# Side-chain swaps in a minibinder against peptidoglycan-binding protein LysM

The starting design is an 81-residue, three-helix minibinder, modelled against the peptidoglycan-binding protein LysM from Flavobacteriaceae.

The target sequence, which may be one domain of the protein: MAFKESQGKYTAVNTLGYLGKYQFGRTTLQRFKIYNTQAFLNNPELQEKAFIALCKVNKWILRKDIQRSVGKTINGVKITESGILAAAHLSGAGNVKKFLRSNGAIRFADAYGATIQSYLKKFEGYDVSIIKANRFATV

The starting binder sequence: DDDDDLEEQFEEYMEFIKKMFRRFKSKGGNLELAVIFLLFQMFNLFRIASFKRKKGGSKKVAEYTERMMKKLEEMLKELQQ

A model of the two together, with the target as the first chain:
């Protein structure tokens, strides 16, 4: 399989109606006032801006979970802010909440077979302090 | 050949990332956008590499993906110095 087929296409729409490189749901697009889905699919820069905004929203959503969990070890994995943000991007903030609140008893694998633990471990060593939590981040 | 196409695809993708990085870097006074952009490209590349390994994918794809992640990590370190 060629690399470009596997790297997430900006024009992708799956059978559940998720859109683009990062597979946005329509409620997420509506949060960012993106209503023209065809224009969104043809605009890589807009998709990247929406994803950046979602990161700031996710940091806000997870702010208490970060405060409670950073520094702990869960299932043998050290919990860090960068790890939580990576897992939120790749598995969704809701699933990260469930994983953290259950002390790792509730486990998730994404469609690609990677687990929340693998994301937490791989990305534990990055400084994300410059990223500002923002409930109302926009594109 | 598939290997030649693959290297070209990675080079094109890397050039796109550099273009977007420069655009976000020029817009941000505190570099926040550029940091988020680089980190999340690395997150996405890790997912791609994980997918390829699970499907019995090419060692070449995993190798190029790791090289790209390393280059992005270097860019991130330089940005935050």

Binder helix 2 runs through the middle of the interface, laying nonpolar side chains against target I52, C55, L90, F123 and Y126. Helix 1 covers target F3 and the region around target E48, while helix 3 reaches target F123, Y126 and D127.

Each step tests a swap against the reference, the best design so far. All structures and outcomes here are computed from models of the interface, not measured.

## Step 1: L31A

The swap is L31A, and the predicted hold on the target is neither tighter nor looser. Binder L31, in helix 2, only grazes target I130, and alanine does likewise, so the longer side chain seems to add little. The starting design remains the reference.

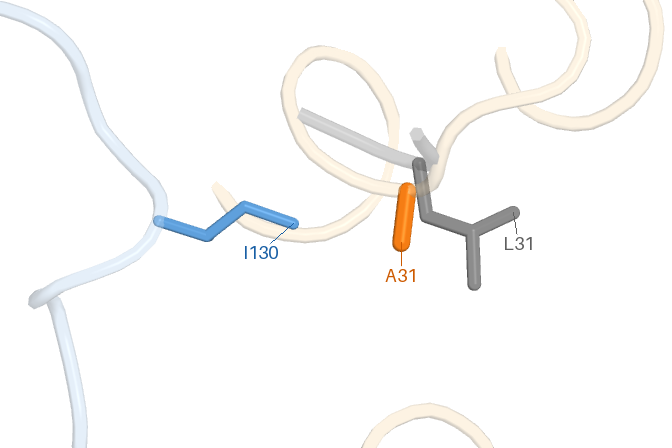
Binder L31A beside target I130, with the old side chain in gray, the new one in orange and the target in blue. Each close-up shows one of several predicted models, with close polar atoms joined by dashes; the discussion ignores those that don't recur across predictions.

## Step 2: F43L

In the models, F43L appears to be neutral. Leucine keeps the ring's contacts from helix 2 to target A86, H89, L90 and F123, although binder M69 loses target F123. This patch apparently does not require an aromatic partner. The swap is not kept.

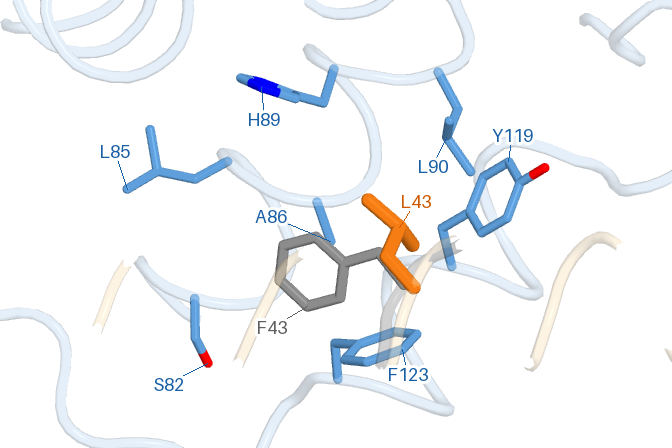
Binder F43L among target residues including A86, H89, L90 and F123.

## Step 3: F10L

Put simply, F10L is predicted to leave the binder sticking much as before. Binder F10, in helix 1, rests on target F3, whereas leucine finds no steady partner. A few other contacts fade, including binder Y13 against target Q7, but these losses seem tolerable. The reference is unchanged.

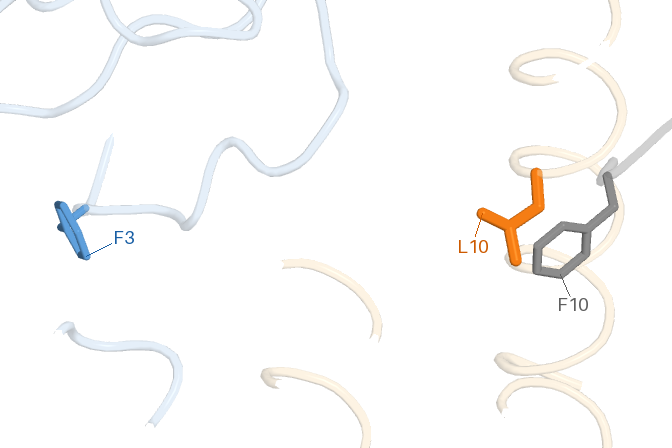
Binder F10L next to target F3.

## Step 4: F37I

Against the reference, F37I loses on predicted affinity. The phenylalanine in helix 2 lies against target E48, while isoleucine meets target I52 instead. Binder F24 also loses target E48, and binder Y13 loses target Q7. A flat ring may fill this space better than a shorter, branched side chain, and binder F37 stays.

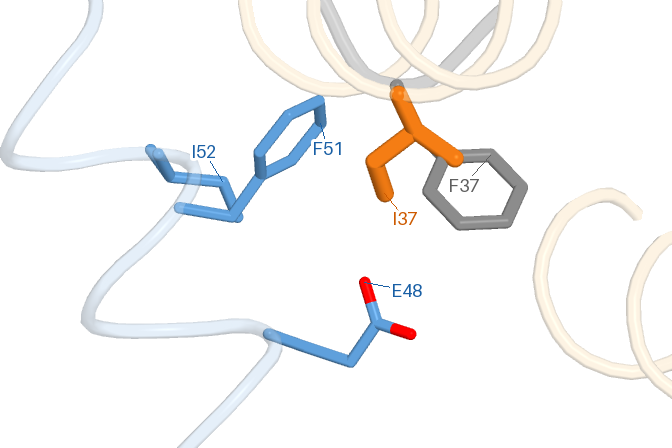
Binder F37I with target E48, F51 and I52.

## Step 5: F46T

For F46T, the computed call on binding is neutral. Though small and polar, threonine reaches from helix 2 to the same target residues as the ring: Y119, K122 and F123. Binder K54 gains packing against target Y112 and a hydrogen bond to the backbone of target A111, while binder F24 loses target E48. These changes may offset one another, and the reference stands.

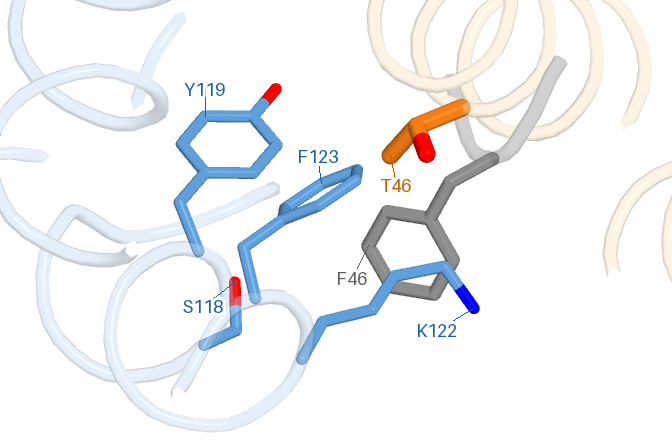
Binder F46T facing target S118, Y119, K122 and F123.

## Step 6: L76I

With L76I, the predicted hold is looser. Binder L76, in helix 3, leans on target Y126, but isoleucine makes no lasting contact. Binder E32, I36 and M69 lose some packing too. The side chains are isomers, so shape is the likely cause: isoleucine branches nearer the backbone and places less bulk at its tip. Leucine is retained.

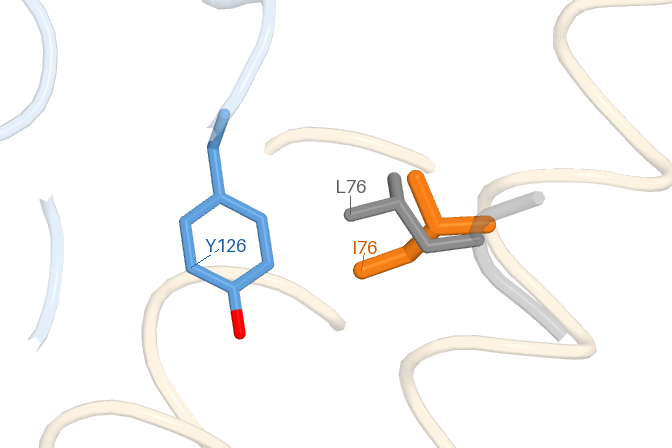
Binder L76I beside target Y126.

## Step 7: Q9A

Q9A appears neutral for modelled binding. Binder Q9, in helix 1, lies against target F3 and K4 and hydrogen-bonds to their backbone. Alanine gives all this up, and the binder shifts on the target. The contacts do not explain why this costs so little, though exposed hydrogen bonds often gain little over bonds to water. The swap is set aside.

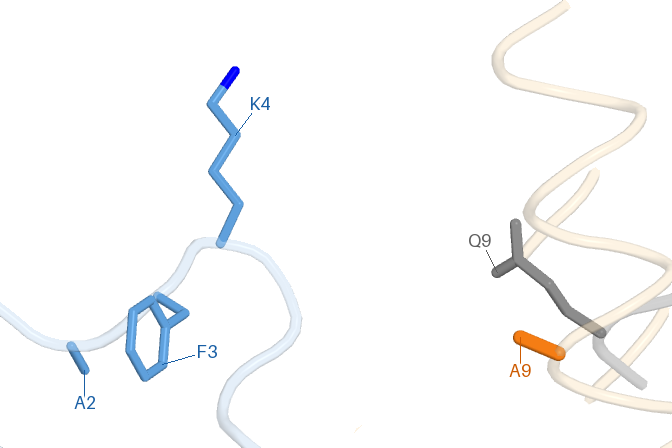
Binder Q9A alongside target A2, F3 and K4.

## Step 8: E32R

E32R is expected to make the binder stick less tightly. Binder E32, in helix 2, forms a salt bridge with target K56, touches target I130 and I131, and hydrogen-bonds to the backbone of target K132. Arginine bonds to the backbone of target I130 instead, and the salt bridge disappears. A site flanked by lysines plausibly prefers a negative charge, and the reference keeps glutamate.

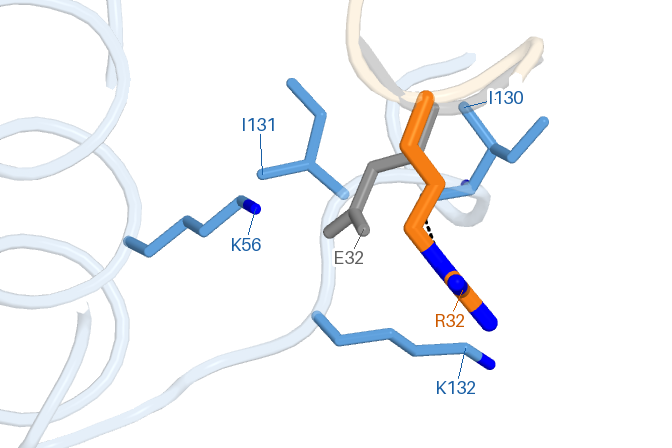
Binder E32R with target K56, I130, I131 and K132.

## Step 9: E73V

The E73V variant loses to the reference on computed affinity. From helix 3, binder E73 both packs against target Y126 and hydrogen-bonds to it. Valine scarcely reaches the tyrosine, and binder M69 loses target F123. The position seems to need length and a polar tip, so the swap is dropped.

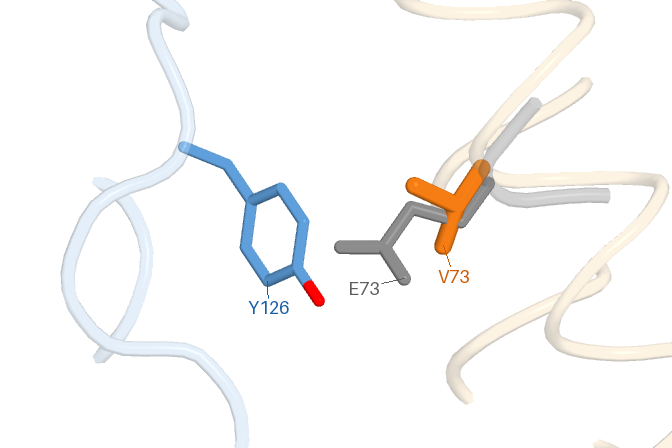
Binder E73V next to target Y126.

## Step 10: F51M

The predicted verdict on F51M is neutral. Methionine preserves this helix 2 position's contact with target Y112 and adds target S6. Binder K54 and K55 also settle against that tyrosine as binder R47 leaves it. This edge seems to accept different packing arrangements, and the reference stays as it is.

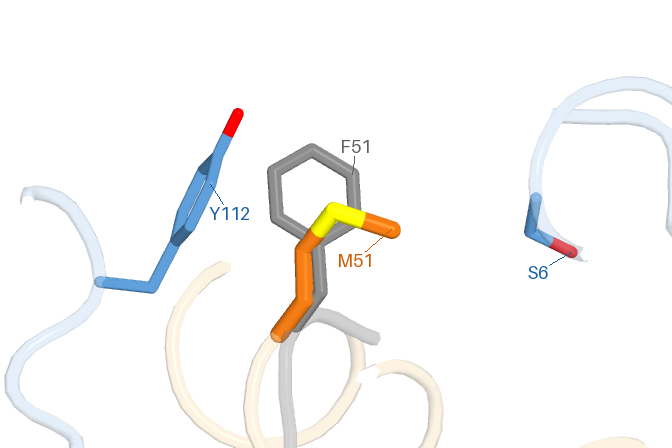
Binder F51M with target S6 and Y112.

## Step 11: L39Q

The swap is L39Q, and the predicted hold is far looser. Binder L39, in helix 2, sits against target Y126. With glutamine, the binder cannot be placed reliably, so its new contacts are unknown. One likely cost is burying a polar amide where a nonpolar side chain fits. Leucine stays.

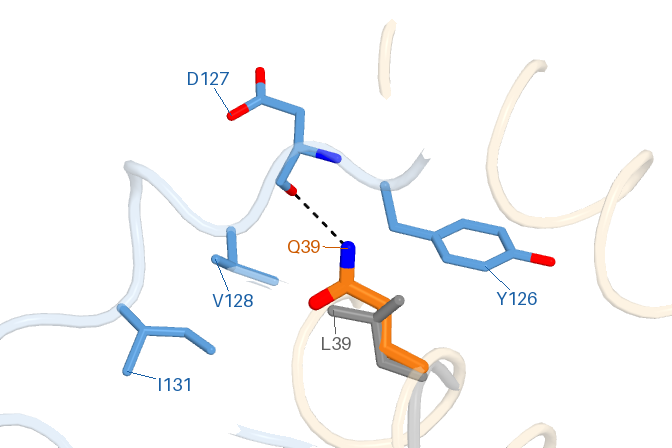
Binder L39Q near target Y126, D127, V128 and I131.

## Step 12: N30Y

In the models, N30Y appears to compromise binding severely. Binder N30 lies in the loop before helix 2 and has no steady target contact, yet the tyrosine variant yields no trustworthy complex. Contacts cannot explain this; perhaps asparagine supports the turn, or the ring crowds its surroundings. The swap is discarded.

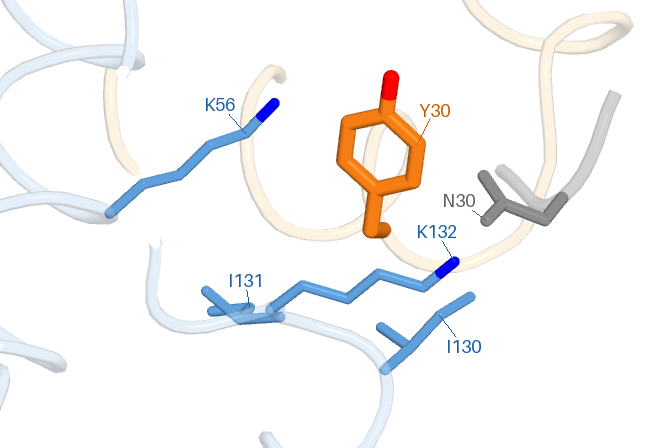
The binder's N30Y variant laid onto the reference pose, near target K56, I130, I131 and K132.

## Step 13: N44Q

With N44Q, the binder is predicted to stick about as before. Binder N44, in helix 2, only brushes target Q7, K21 and H89, while the longer glutamine packs against target Y22. Binder F16 replaces binder F24 against target E48, and binder F37 gains target I52. The packing seems merely redistributed, and the reference is unchanged.

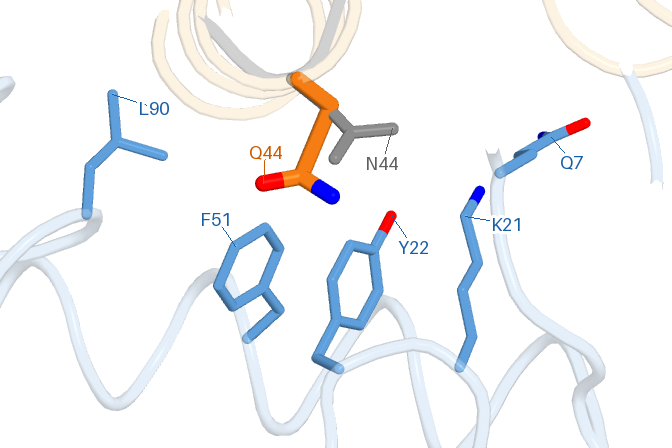
Binder N44Q among target Q7, K21, Y22, F51 and L90.

## Step 14: K52W

Against the reference, K52W ties on predicted affinity. Binder K52, in helix 2, touches target S6. Tryptophan keeps that contact, adds a hydrogen bond to the serine and reaches target M1. Contacts near a chain end may be too mobile to contribute much. The swap is not carried forward.

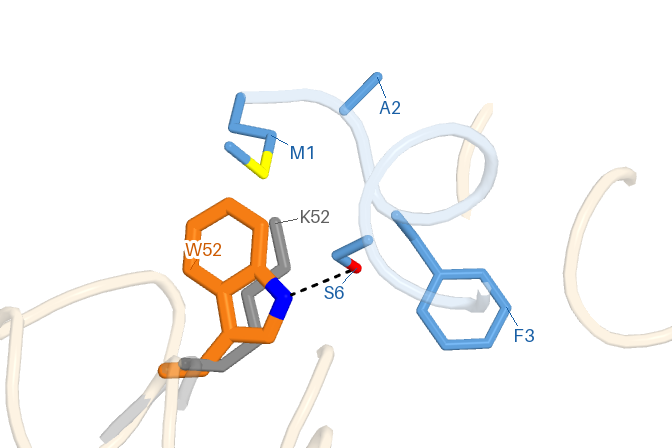
Binder K52W beside target M1, A2, F3 and S6.

## Step 15: E32Y

For E32Y, the computed call is strongly unfavorable. No dependable bound arrangement emerges, so the tyrosine's contacts cannot be read. Like arginine, it lacks the negative charge that pairs with target K56, and its rigid ring may be harder to fit beside the target loop. Binder E32 remains.

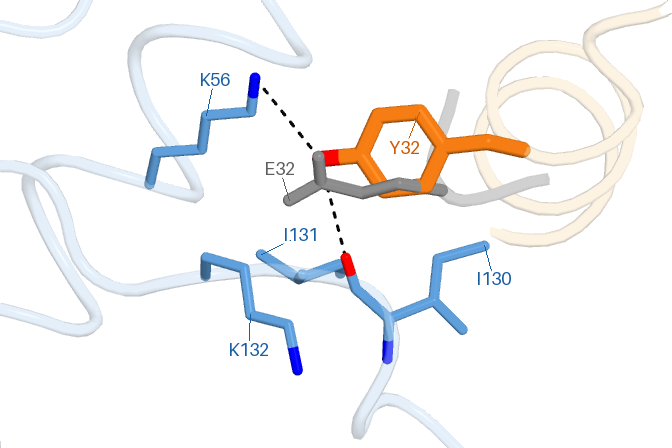
Binder E32Y near target K56, I130, I131 and K132.

## Step 16: F43A

With F43A, the predicted hold is tighter. Alanine keeps target L90 and F123 but gives up target A86 and H89. Its helix 2 neighbors adjust: binder L39 gains target F123, and binder F40 trades target F51 for target L85 and A86. Binder M69 loses target F123.

Removing bulk may let the helix seat more closely. This would also fit the neutral F43L, since leucine still occupies the ring's patch. The F43A variant becomes the reference.

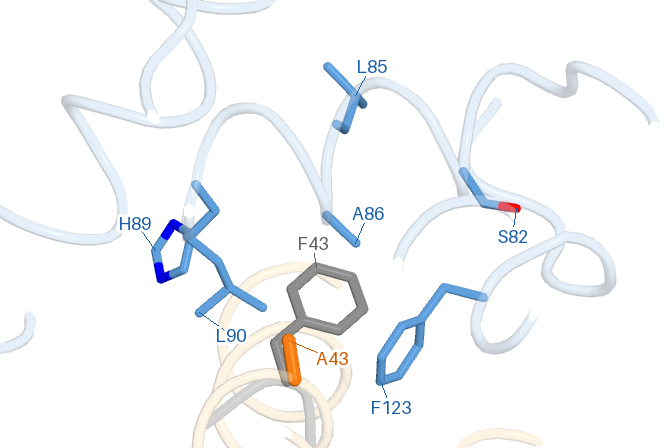
Binder F43A among target residues including L85, A86, H89, L90 and F123.

## Step 17: I48K

Added to the new reference, I48K appears to compromise modelled binding. Binder I48, in helix 2, rests on target S6 and Q7, while lysine keeps only the serine. Gains elsewhere, binder V35 against target I131 and binder F40 against target F51, do not compensate. A compact nonpolar side chain probably covers this spot better than a flexible charged one. Isoleucine is retained.

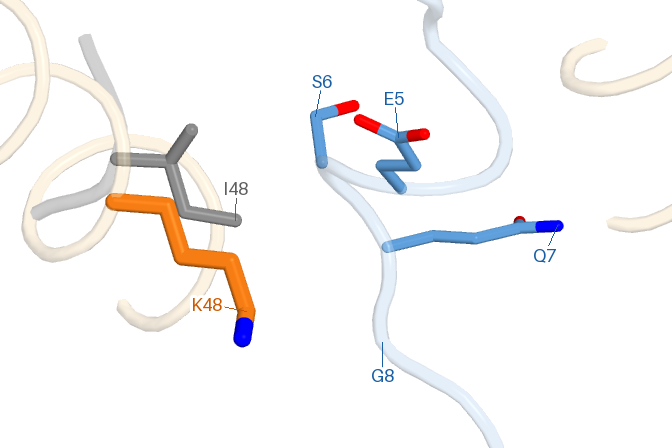
Binder I48K alongside target E5, S6, Q7 and G8.

## Step 18: F37Y

Against the F43A reference, F37Y wins on predicted affinity. In this background binder F37 lies on target I52, and so does tyrosine. The differences are elsewhere: binder Y13 gains packing and a hydrogen bond with target K21, binder F40 regains target F51, and binder M20 and R23 lose their packing against target E45.

Together with F37I, this suggests that a ring suits the position. The added hydroxyl shows no hydrogen bond to the target, so its benefit may be indirect. The swap is kept.

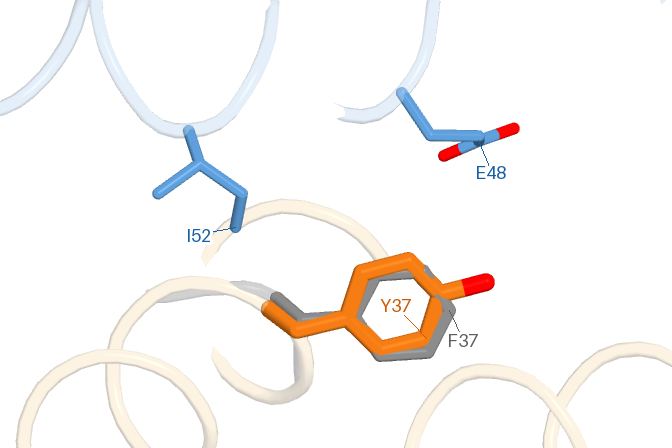
Binder F37Y with target E48 and I52.

## The resulting design

The best design overall combines F43A and F37Y, and its predicted binding is far better than that of the starting design.

Its sequence: DDDDDLEEQFEEYMEFIKKMFRRFKSKGGNLELAVIYLLFQMANLFRIASFKRKKGGSKKVAEYTERMMKKLEEMLKELQQ

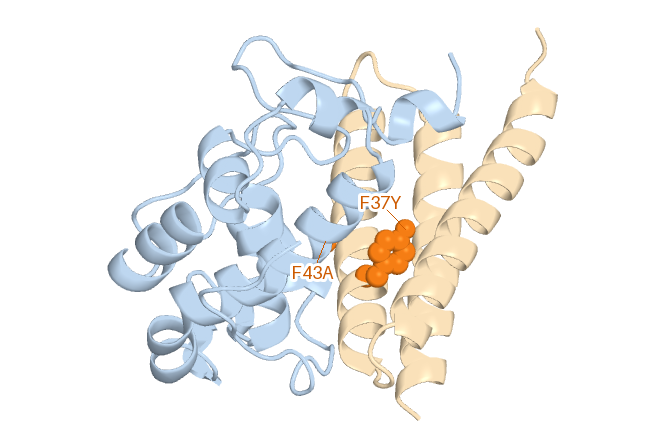
The whole final complex, with the target in pale blue, the binder in pale orange and the side chains from F37Y and F43A as orange spheres.

## What this target wants from a binder

The predictions favor a largely nonpolar face on helix 2, with binder I36, L39, F40 and M42 covering the target surface from I52 and C55 to F123 and Y126. Fit seems to matter more than bulk. Binder position 43 does best with alanine, while position 37 prefers an aromatic ring, with tyrosine ahead of phenylalanine when tested alongside A43.

Around target Y126, the models favor leucine at binder positions 39 and 76 and a hydrogen-bonding glutamate at 73. They also favor a negative charge at binder 32, opposite target K56, and a nonpolar side chain at binder 48, against target Q7. Binder positions 9, 10, 31, 44, 46, 51 and 52 each tolerate the swap tried, so gaining or losing a contact need not change predicted affinity.

The changes to avoid in the binder, according to the predictions, are a polar side chain at 39, a positive charge at 32 or 48, a bulky ring at 30 or 32, and side chains that branch close to the backbone at 37, 73 or 76.